Designing a nanobody against a Sphingomonas VapC toxin

The target was a VapC family toxin from a type II toxin-antitoxin system of Sphingomonas. The site was a largely helical surface where hydrophobic side chains lay among polar and acidic ones.

Target sequence: MRSVDTNIVLRYILNDDPAQAEIALQILSQPCFVGLGVLMEAAWVMRSIYGLPRPSIAGALETFVAIETVRVADETGVRWAIDRFRDHGADFADMLHIVASKGASSFASFEKHLAKQAGPATPVPIERPS

Starting nanobody (VHH) sequence: QVQLVESGGGLVQAGGSLRLSCAASGYPLILYATGWFRQAPGKEREGVAAMDPGGRETLYADSVKGRFTISRDKGKNTVYLQMDSLKPEDTATYYCAAQSGIIPLGSIDHWGQGTQVTVSS

Modelled complex:
Amino acid sequence: MRSVDTNIVLRYILNDDPAQAEIALQILSQPCFVGLGVLMEAAWVMRSIYGLPRPSIAGALETFVAIETVRVADETGVRWAIDRFRDHGADFADMLHIVASKGASSFASFEKHLAKQAGPATPVPIERPS
Amino acid sequence: QVQLVESGGGLVQAGGSLRLSCAASGYPLILYATGWFRQAPGKEREGVAAMDPGGRETLYADSVKGRFTISRDKGKNTVYLQMDSLKPEDTATYYCAAQSGIIPLGSIDHWGQGTQVTVSS
Repeated sequence: MRSVDTNIVLRYILNDDPAQAEIALQILSQPCFVGLGVLMEAAWVMRSIYGLPRPSIAGALETFVAIETVRVADETGVRWAIDRFRDHGADFADMLHIVASKGASSFASFEKHLAKQAGPATPVPIERPS
Repeated sequence: QVQLVESGGGLVQAGGSLRLSCAASGYPLILYATGWFRQAPGKEREGVAAMDPGGRETLYADSVKGRFTISRDKGKNTVYLQMDSLKPEDTATYYCAAQSGIIPLGSIDHWGQGTQVTVSS
């Protein structure tokens, strides 16, 4: 199973370069692993470079991880992170950092809104140190 | 490249049903947004139904909503258009289309040859 970088993912999602999109299709037609860092970077590029709105980015990520050939480290965690990003004001990178922290007793952060953004279904309890 | 071949067109009486098939070869359709378009004589080609690569979201033209259903069979690499309660106004050549990407910035990549649907009174 191949692991793919951010550019493979973006060429497929956006189809903005026909030659590279065709190569991305060939790769993605077989089982591929997509790391949390790649998903994080793809979302950032779509927002910061392509100016895409939050609902469009969230929808694209949800559709992408649903593809049968696409495997992620933690599908449940990723879907939770997309939901919080789409509807609850959360930064996608922050949510994926929490997902990557599964197994820890808490996720410590000075961000005053993080616990609300993560919500009651957070994979790791949010701790605001004092 | 994906190749698309439509079938299932024909002549049907008003109120009847047809199911169009679009068989794909080359790449899995799960990587493509797929859709059906139609072109009546003397008119521009128009979108009828579409489905995203994940199969979660579908879109229909107002004129066919509630009567037509897009679906796919991943095992057969085929997309379908179930057409119920057909009207003479549905008479057209129907085209299957596929576009790679999820939020593509380009135009439709691939078209089938078309299949004729004729609805008589």

Every structure and every verdict on binding here came from computation, not measurement. Residues are numbered sequentially along each chain, not by an antibody scheme.

In the starting model, the binder's CDR1 lay against target residues including Leu25 and Ile67, and CDR2 met target Glu62 and Thr63. CDR3 formed backbone hydrogen bonds with target Ile13 and Leu14. This design served as the initial running best.

The first variant combined D52G and P53T in CDR2 with I103M in CDR3. Binder Asp52 had hydrogen-bonded to target Thr63, binder Pro53 had rested against it, and binder Ile103 had touched target Ile13, Leu14 and Ala60. Introduced together, the mutations were predicted to be neutral for binding and were not kept. Glycine lost the hydrogen bond, threonine stayed against target Thr63, and methionine kept the backbone bond while reaching target Leu52 and Ser56. Gains and losses may have cancelled.

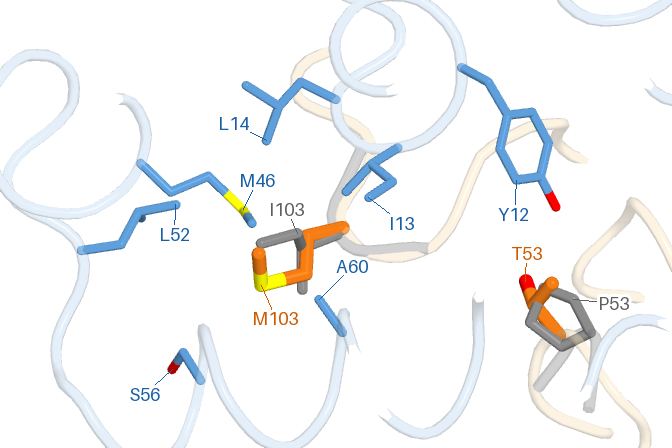
I103M and P53T are shown near target Ile13, Leu14, Leu52 and Ala60, with old side chains gray, new ones orange and target residues blue. Throughout, dashed lines are the polar contacts of just the one model drawn; only those that persist from model to model count as bonds in the text.

The next variant carried L31F in CDR1, R56K in CDR2 and L105A in CDR3. Binder Leu31 had nestled among target Tyr12, Leu25, Leu28, Ser29 and Ile67. The arginine had formed a salt bridge with target Glu62, and binder Leu105 had leaned on target Tyr50. According to the prediction, the variant held the target no better or worse, so the running best stood. Phenylalanine kept leucine's partners, while the salt bridge and the contact with target Tyr50 disappeared, suggesting that neither was essential.

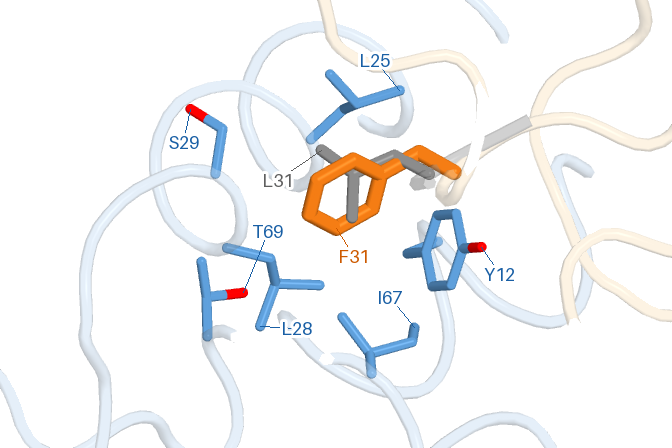
L31F is shown among target Tyr12, Leu25, Leu28 and Ile67.

R56K was then tested alone. Besides pairing with target Glu62, the arginine had sat near the like charge of target Arg79. In the computational screen, the mutation was predicted to leave binding about unchanged, and it was set aside. Lysine kept both the salt bridge and the positive neighbour, which probably explained the tie.

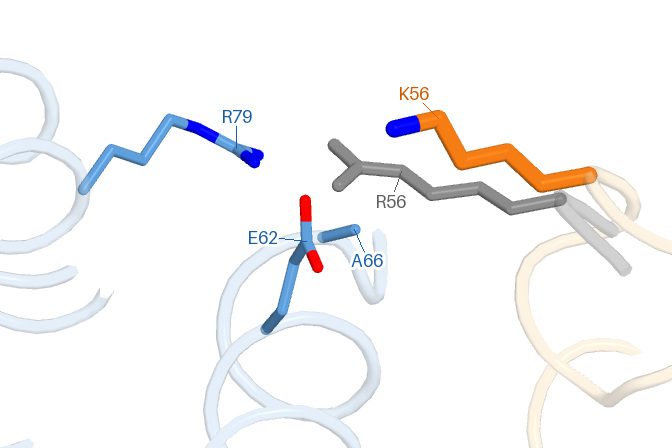
R56K is shown with target Glu62, Ala66 and Arg79.

G101L added a side chain in CDR3, where glycine had only grazed target Tyr12, Ile13 and Asn15. It was a predicted setback for binding and was dropped. The variant could not be placed reliably on the target, so its contacts were unknown. The loop may have needed glycine's small size or backbone freedom.

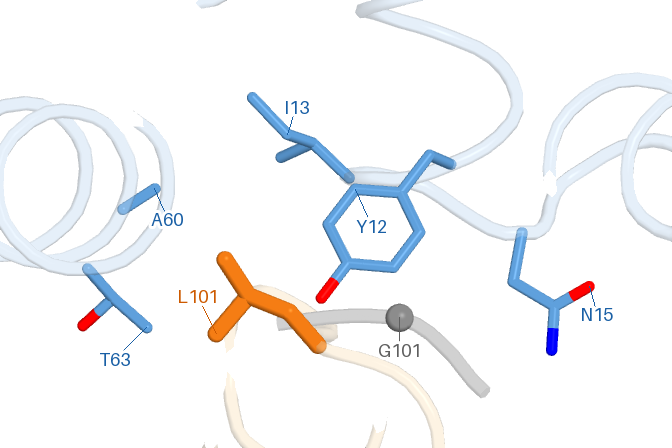
G101L is shown near target Tyr12, Ile13 and Asn15.

I30F changed a CDR1 isoleucine that had touched only target Glu68. According to the prediction, it made the binder better at holding the target, and this variant became the running best. The ring spread across target Ile67, Glu68 and Thr69, although binder Asp52 lost its hydrogen bond to target Thr63. A broad, flat side chain probably covered this target loop more fully than a compact, branched one.

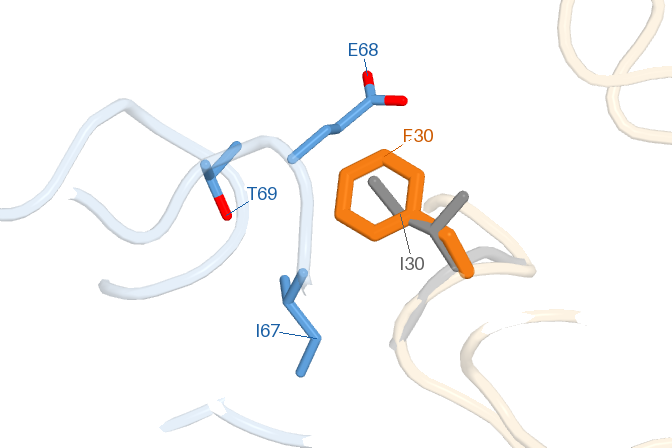
I30F is shown beside target Ile67, Glu68 and Thr69.

Next door, L31Y replaced the leucine lying among target Tyr12, Leu25, Leu28, Ser29 and Ile67. The screen predicted weaker binding, so leucine stayed. Tyrosine gained a hydrogen bond to target Thr69 but stopped packing against target Tyr12 and Leu28, and binder Tyr27 lost its hold on target Glu22. Since phenylalanine had been tolerated here in a combination, the likely difficulty was fitting a hydroxyl into a mostly hydrophobic patch.

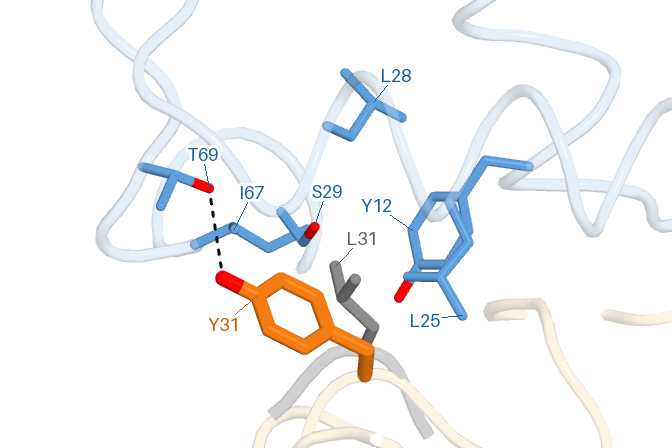
L31Y is shown with target Tyr12, Leu28, Ile67 and Thr69.

S100A removed a hydroxyl from CDR3. The serine had touched target Leu25 and hydrogen-bonded to target Asn15 through both its side chain and its backbone. Introduced into this binder, the mutation was a predicted improvement and joined I30F in the running best. Alanine kept the backbone bond and the packing, with no new partners. Perhaps the hydroxyl's bond had not repaid the cost of leaving water, and a methyl group better suited the neighbouring leucine.

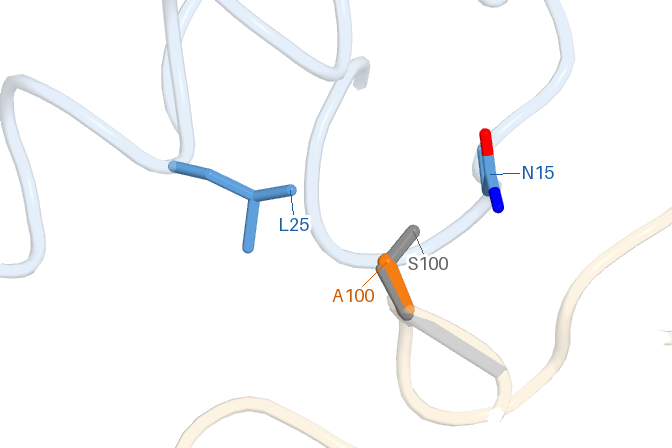
S100A is shown with target Asn15 and Leu25.

F30N, A100F and L105E came together. Binder Phe30 had covered target Ile67 through Thr69, binder Ala100 had met target Asn15 and Leu25, and binder Leu105 had touched target Leu14, Asp16 and Tyr50. The prediction made this variant far worse at holding the target, and it was discarded. Asparagine offered only a hydrogen bond to target Glu68, the new phenylalanine lay against target Asn15, Ala21 and Leu25, and glutamate lost even the backbone bond to target Leu14. Losing hydrophobic cover and putting an acid near target Asp16 could both have hurt, but no single mutation could be blamed.

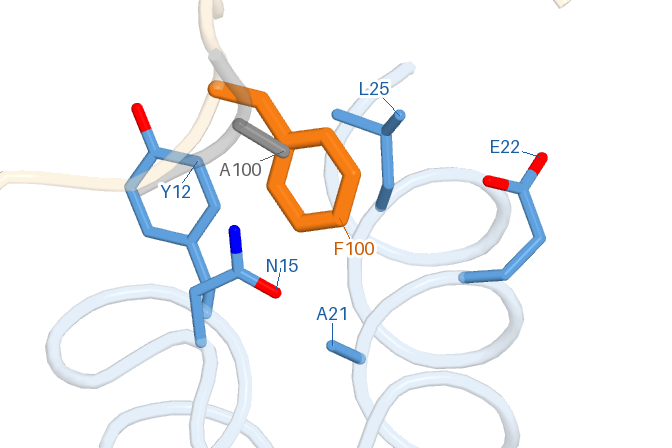
A100F is shown near target Asn15, Ala21 and Leu25.

P53V replaced the CDR2 proline resting on target Thr63. In the screen it was predicted to strengthen binding, and it was carried forward. Valine touched the same threonine, while over in CDR3, binder Gly106 gained a backbone hydrogen bond with target Asn15 and binder Ile108 reached target Pro18. Releasing proline's constraint may have let the binder settle differently. The earlier combination containing P53T had only tied, however, so valine's hydrophobic character may also have mattered.

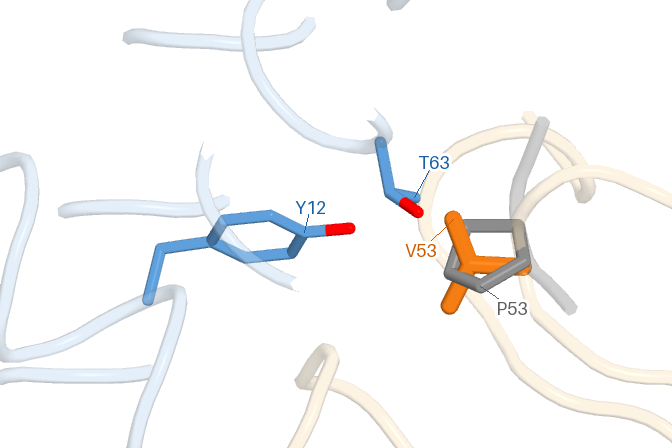
P53V is shown with target Tyr12 and Thr63.

Another variant joined L31M, G101Y and I103W. The leucine had occupied the patch around target Leu28, the glycine had skimmed target Tyr12, Ile13 and Asn15, and the isoleucine had touched target Ile13, Leu14 and Ala60. Together the mutations were a large predicted setback and were not kept. Methionine preserved leucine's contacts, tyrosine reached target Ala21 and Leu25, and tryptophan shifted toward target Leu52 and Ser56. Binder Ala100 lost its hold on target Asn15 and Leu25. The tyrosine may have displaced it, consistent with G101L, though this variant did not isolate the cause.

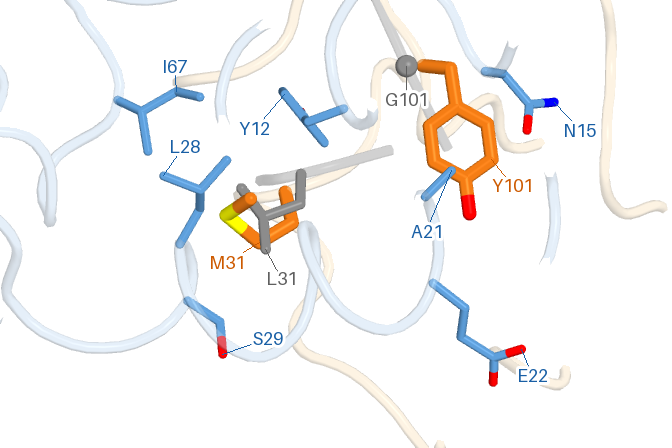
L31M and G101Y are shown with target Tyr12, Asn15, Ala21 and Leu28.

Q99R altered a CDR3 glutamine that had just brushed target Asn15. According to the prediction, the binder held the target about as well as before, and glutamine stayed. Arginine found no lasting partner, so its charge presumably had little to contribute.

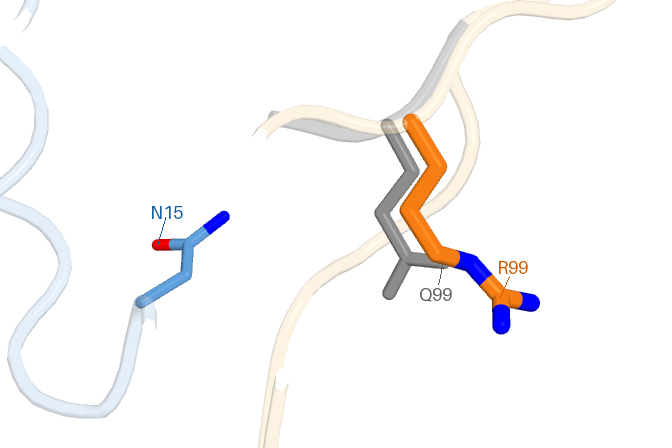
Q99R is shown near target Asn15.

R56K was tried again on the current running best, where the arginine still paired with target Glu62. Binding was predicted to be essentially unchanged, and arginine was retained. This time lysine made no stable contact, again suggesting that the salt bridge was worth little, as is common where water competes for charges.

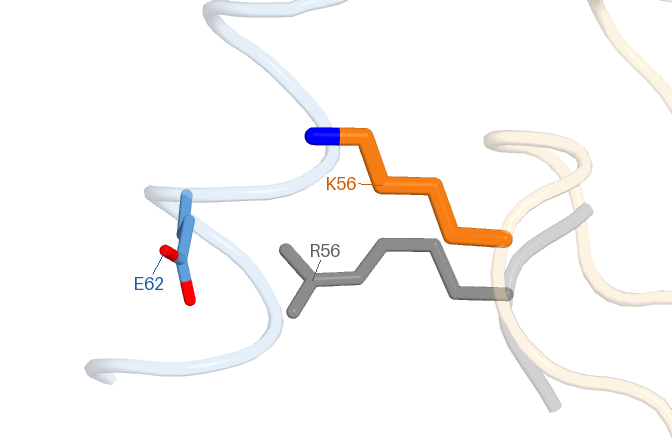
R56K is shown beside target Glu62.

T34V changed a CDR1 threonine with no persistent target contact. It was computed to be neutral for binding and was not adopted. Valine also stayed clear of the target. The contacts that binder Gly106 and Ile108 had gained with P53V vanished without evident cost, which cast doubt on them as the source of that earlier gain.

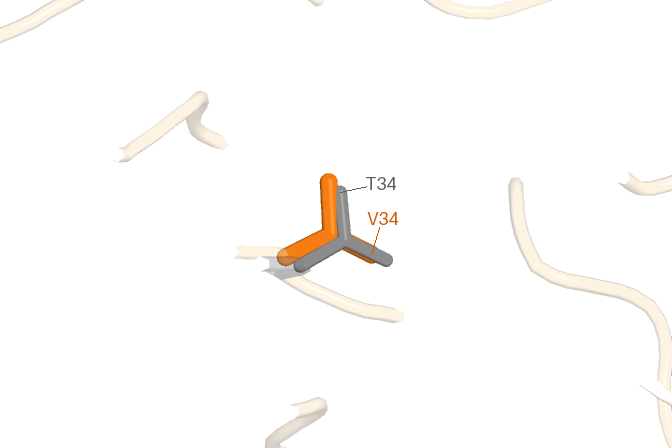
T34V is shown with no target residue close enough to draw.

L105F, I108S and D109E were all in CDR3. The leucine had touched target Leu14, Asp16 and Tyr50, the isoleucine had met target Pro18, and the aspartate had lacked a regular partner. According to the prediction, the trio made the binder better at holding the target, and all three entered the running best. Phenylalanine kept the backbone bond and lay against target Leu14, Tyr50 and Leu52. Serine only grazed target Asn15, glutamate remained free of the target, and binder Val53 gained contact with target Ile67. An aromatic ring plausibly suited the hydrophobic cluster, but the credit belonged to the set.

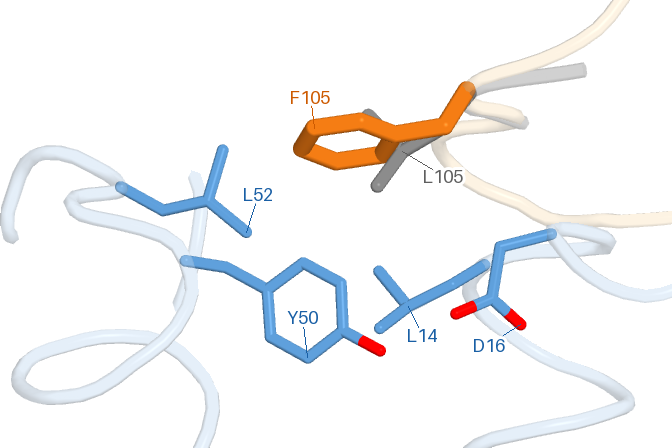
L105F is shown among target Leu14, Asp16, Tyr50 and Leu52.

P104N replaced a CDR3 proline in light contact with target Ile13, Leu14 and Asn15. The screen predicted weaker binding, so proline stayed. Asparagine made backbone hydrogen bonds with target Ile13 and Leu14 and also bonded to target Asn15, so the contacts did not explain the result. Proline may have been holding the loop in a useful shape.

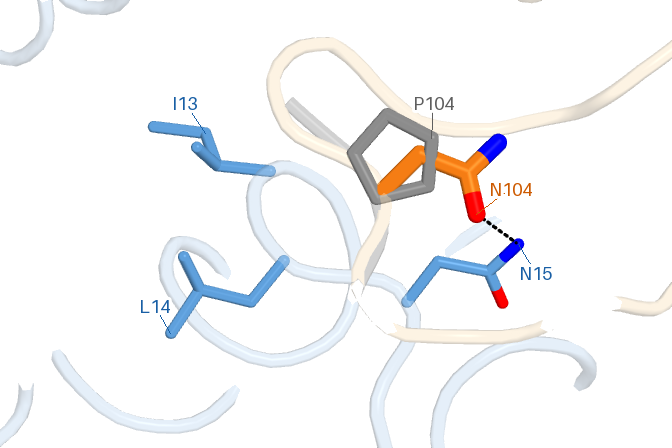
P104N is shown with target Ile13, Leu14 and Asn15.

G54S added a small side chain to CDR2, where glycine had scarcely reached target Thr63. Introduced into this binder, it was predicted to be neutral and was left out. Serine's contact was just as faint, suggesting that this position lay at the fringe of the interface.

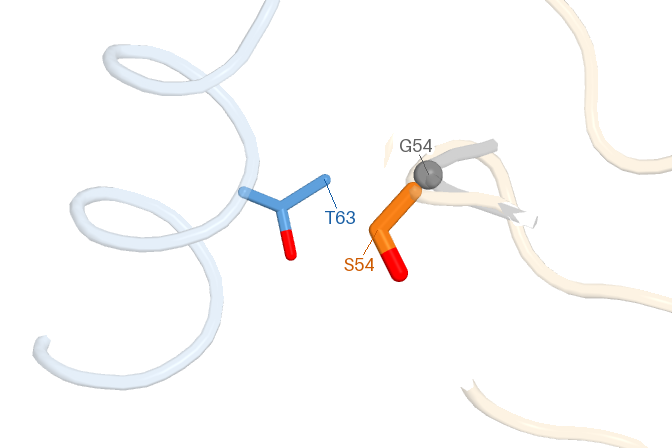
G54S is shown near target Thr63.

F30D put an acid in place of the CDR1 ring covering target Ile67, Glu68 and Thr69. According to the prediction, it made the binder worse at holding the target, and it was rejected. Aspartate hydrogen-bonded to the backbone of target Glu68 but sat near that residue's negative charge, and binder Lys74, in the framework, lost its salt bridge to the same glutamate. Lost packing and repulsion probably both contributed.

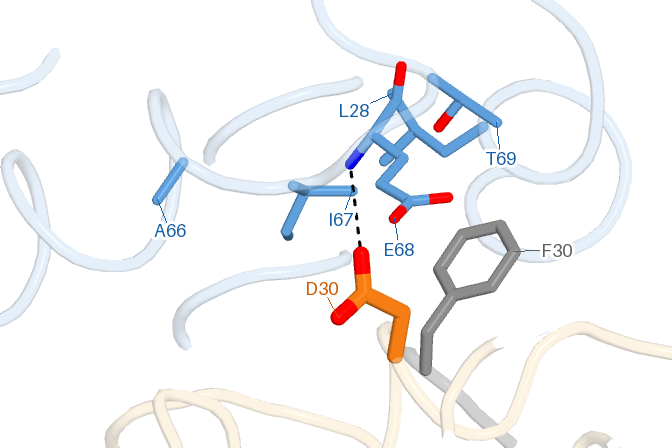
F30D is shown beside target Ile67, Glu68 and Thr69.

I102L moved the branch point of a CDR3 side chain surrounded by target Tyr12, Ile13, Ala60, Thr63 and Phe64. It was predicted to leave binding about unchanged, and isoleucine remained. Leucine kept the same partners and the backbone bond to target Ile13, so this pocket seemed to accept either shape.

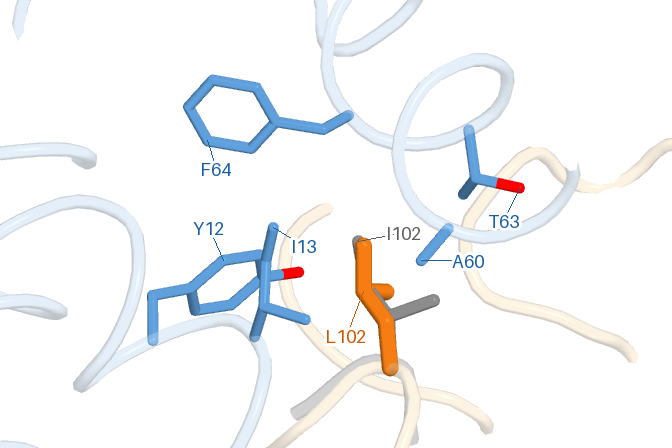
I102L is shown among target Tyr12, Ile13, Ala60, Thr63 and Phe64.

The overall best design carried I30F, P53V, S100A, L105F, I108S and D109E. It was predicted to bind far better than the start, and its interface was modelled with confidence.

Final sequence: QVQLVESGGGLVQAGGSLRLSCAASGYPLFLYATGWFRQAPGKEREGVAAMDVGGRETLYADSVKGRFTISRDKGKNTVYLQMDSLKPEDTATYYCAAQAGIIPFGSSEHWGQGTQVTVSS

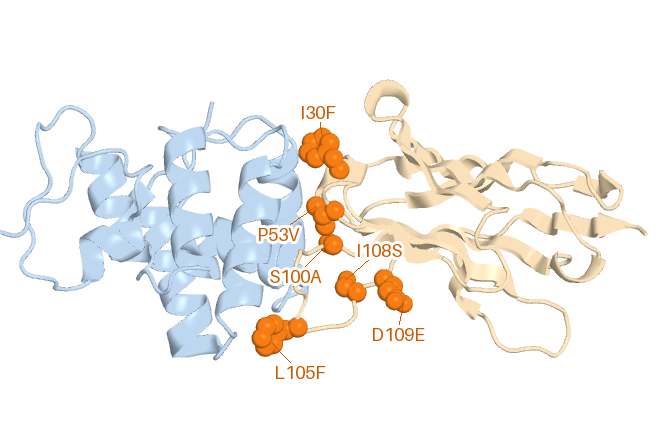
The final complex is shown with the target pale blue, the binder pale orange and side chains that differ from the start as orange spheres.

Against this target, the predictions favored hydrophobic side chains around a CDR3 whose backbone bonded to target Ile13, Leu14 and Asn15. In that binder loop, they favored alanine at 100, isoleucine or leucine at 102, and an aliphatic residue such as isoleucine at 103. Phenylalanine at 105, tested only alongside I108S and D109E, faced target Tyr50 and Leu52. Elsewhere on the binder, they favored phenylalanine at 30 over target Ile67 through Thr69, a nonpolar residue such as leucine at 31, and valine at 53 against target Thr63.

The predictions argued against bulk at binder position 101, asparagine for proline at 104, tyrosine at 31, and an acid at 30 or, less certainly, at 105. Extra hydrogen bonds did not rescue variants that gave up packing or the CDR3 proline, and the salt bridge to target Glu62 appeared dispensable.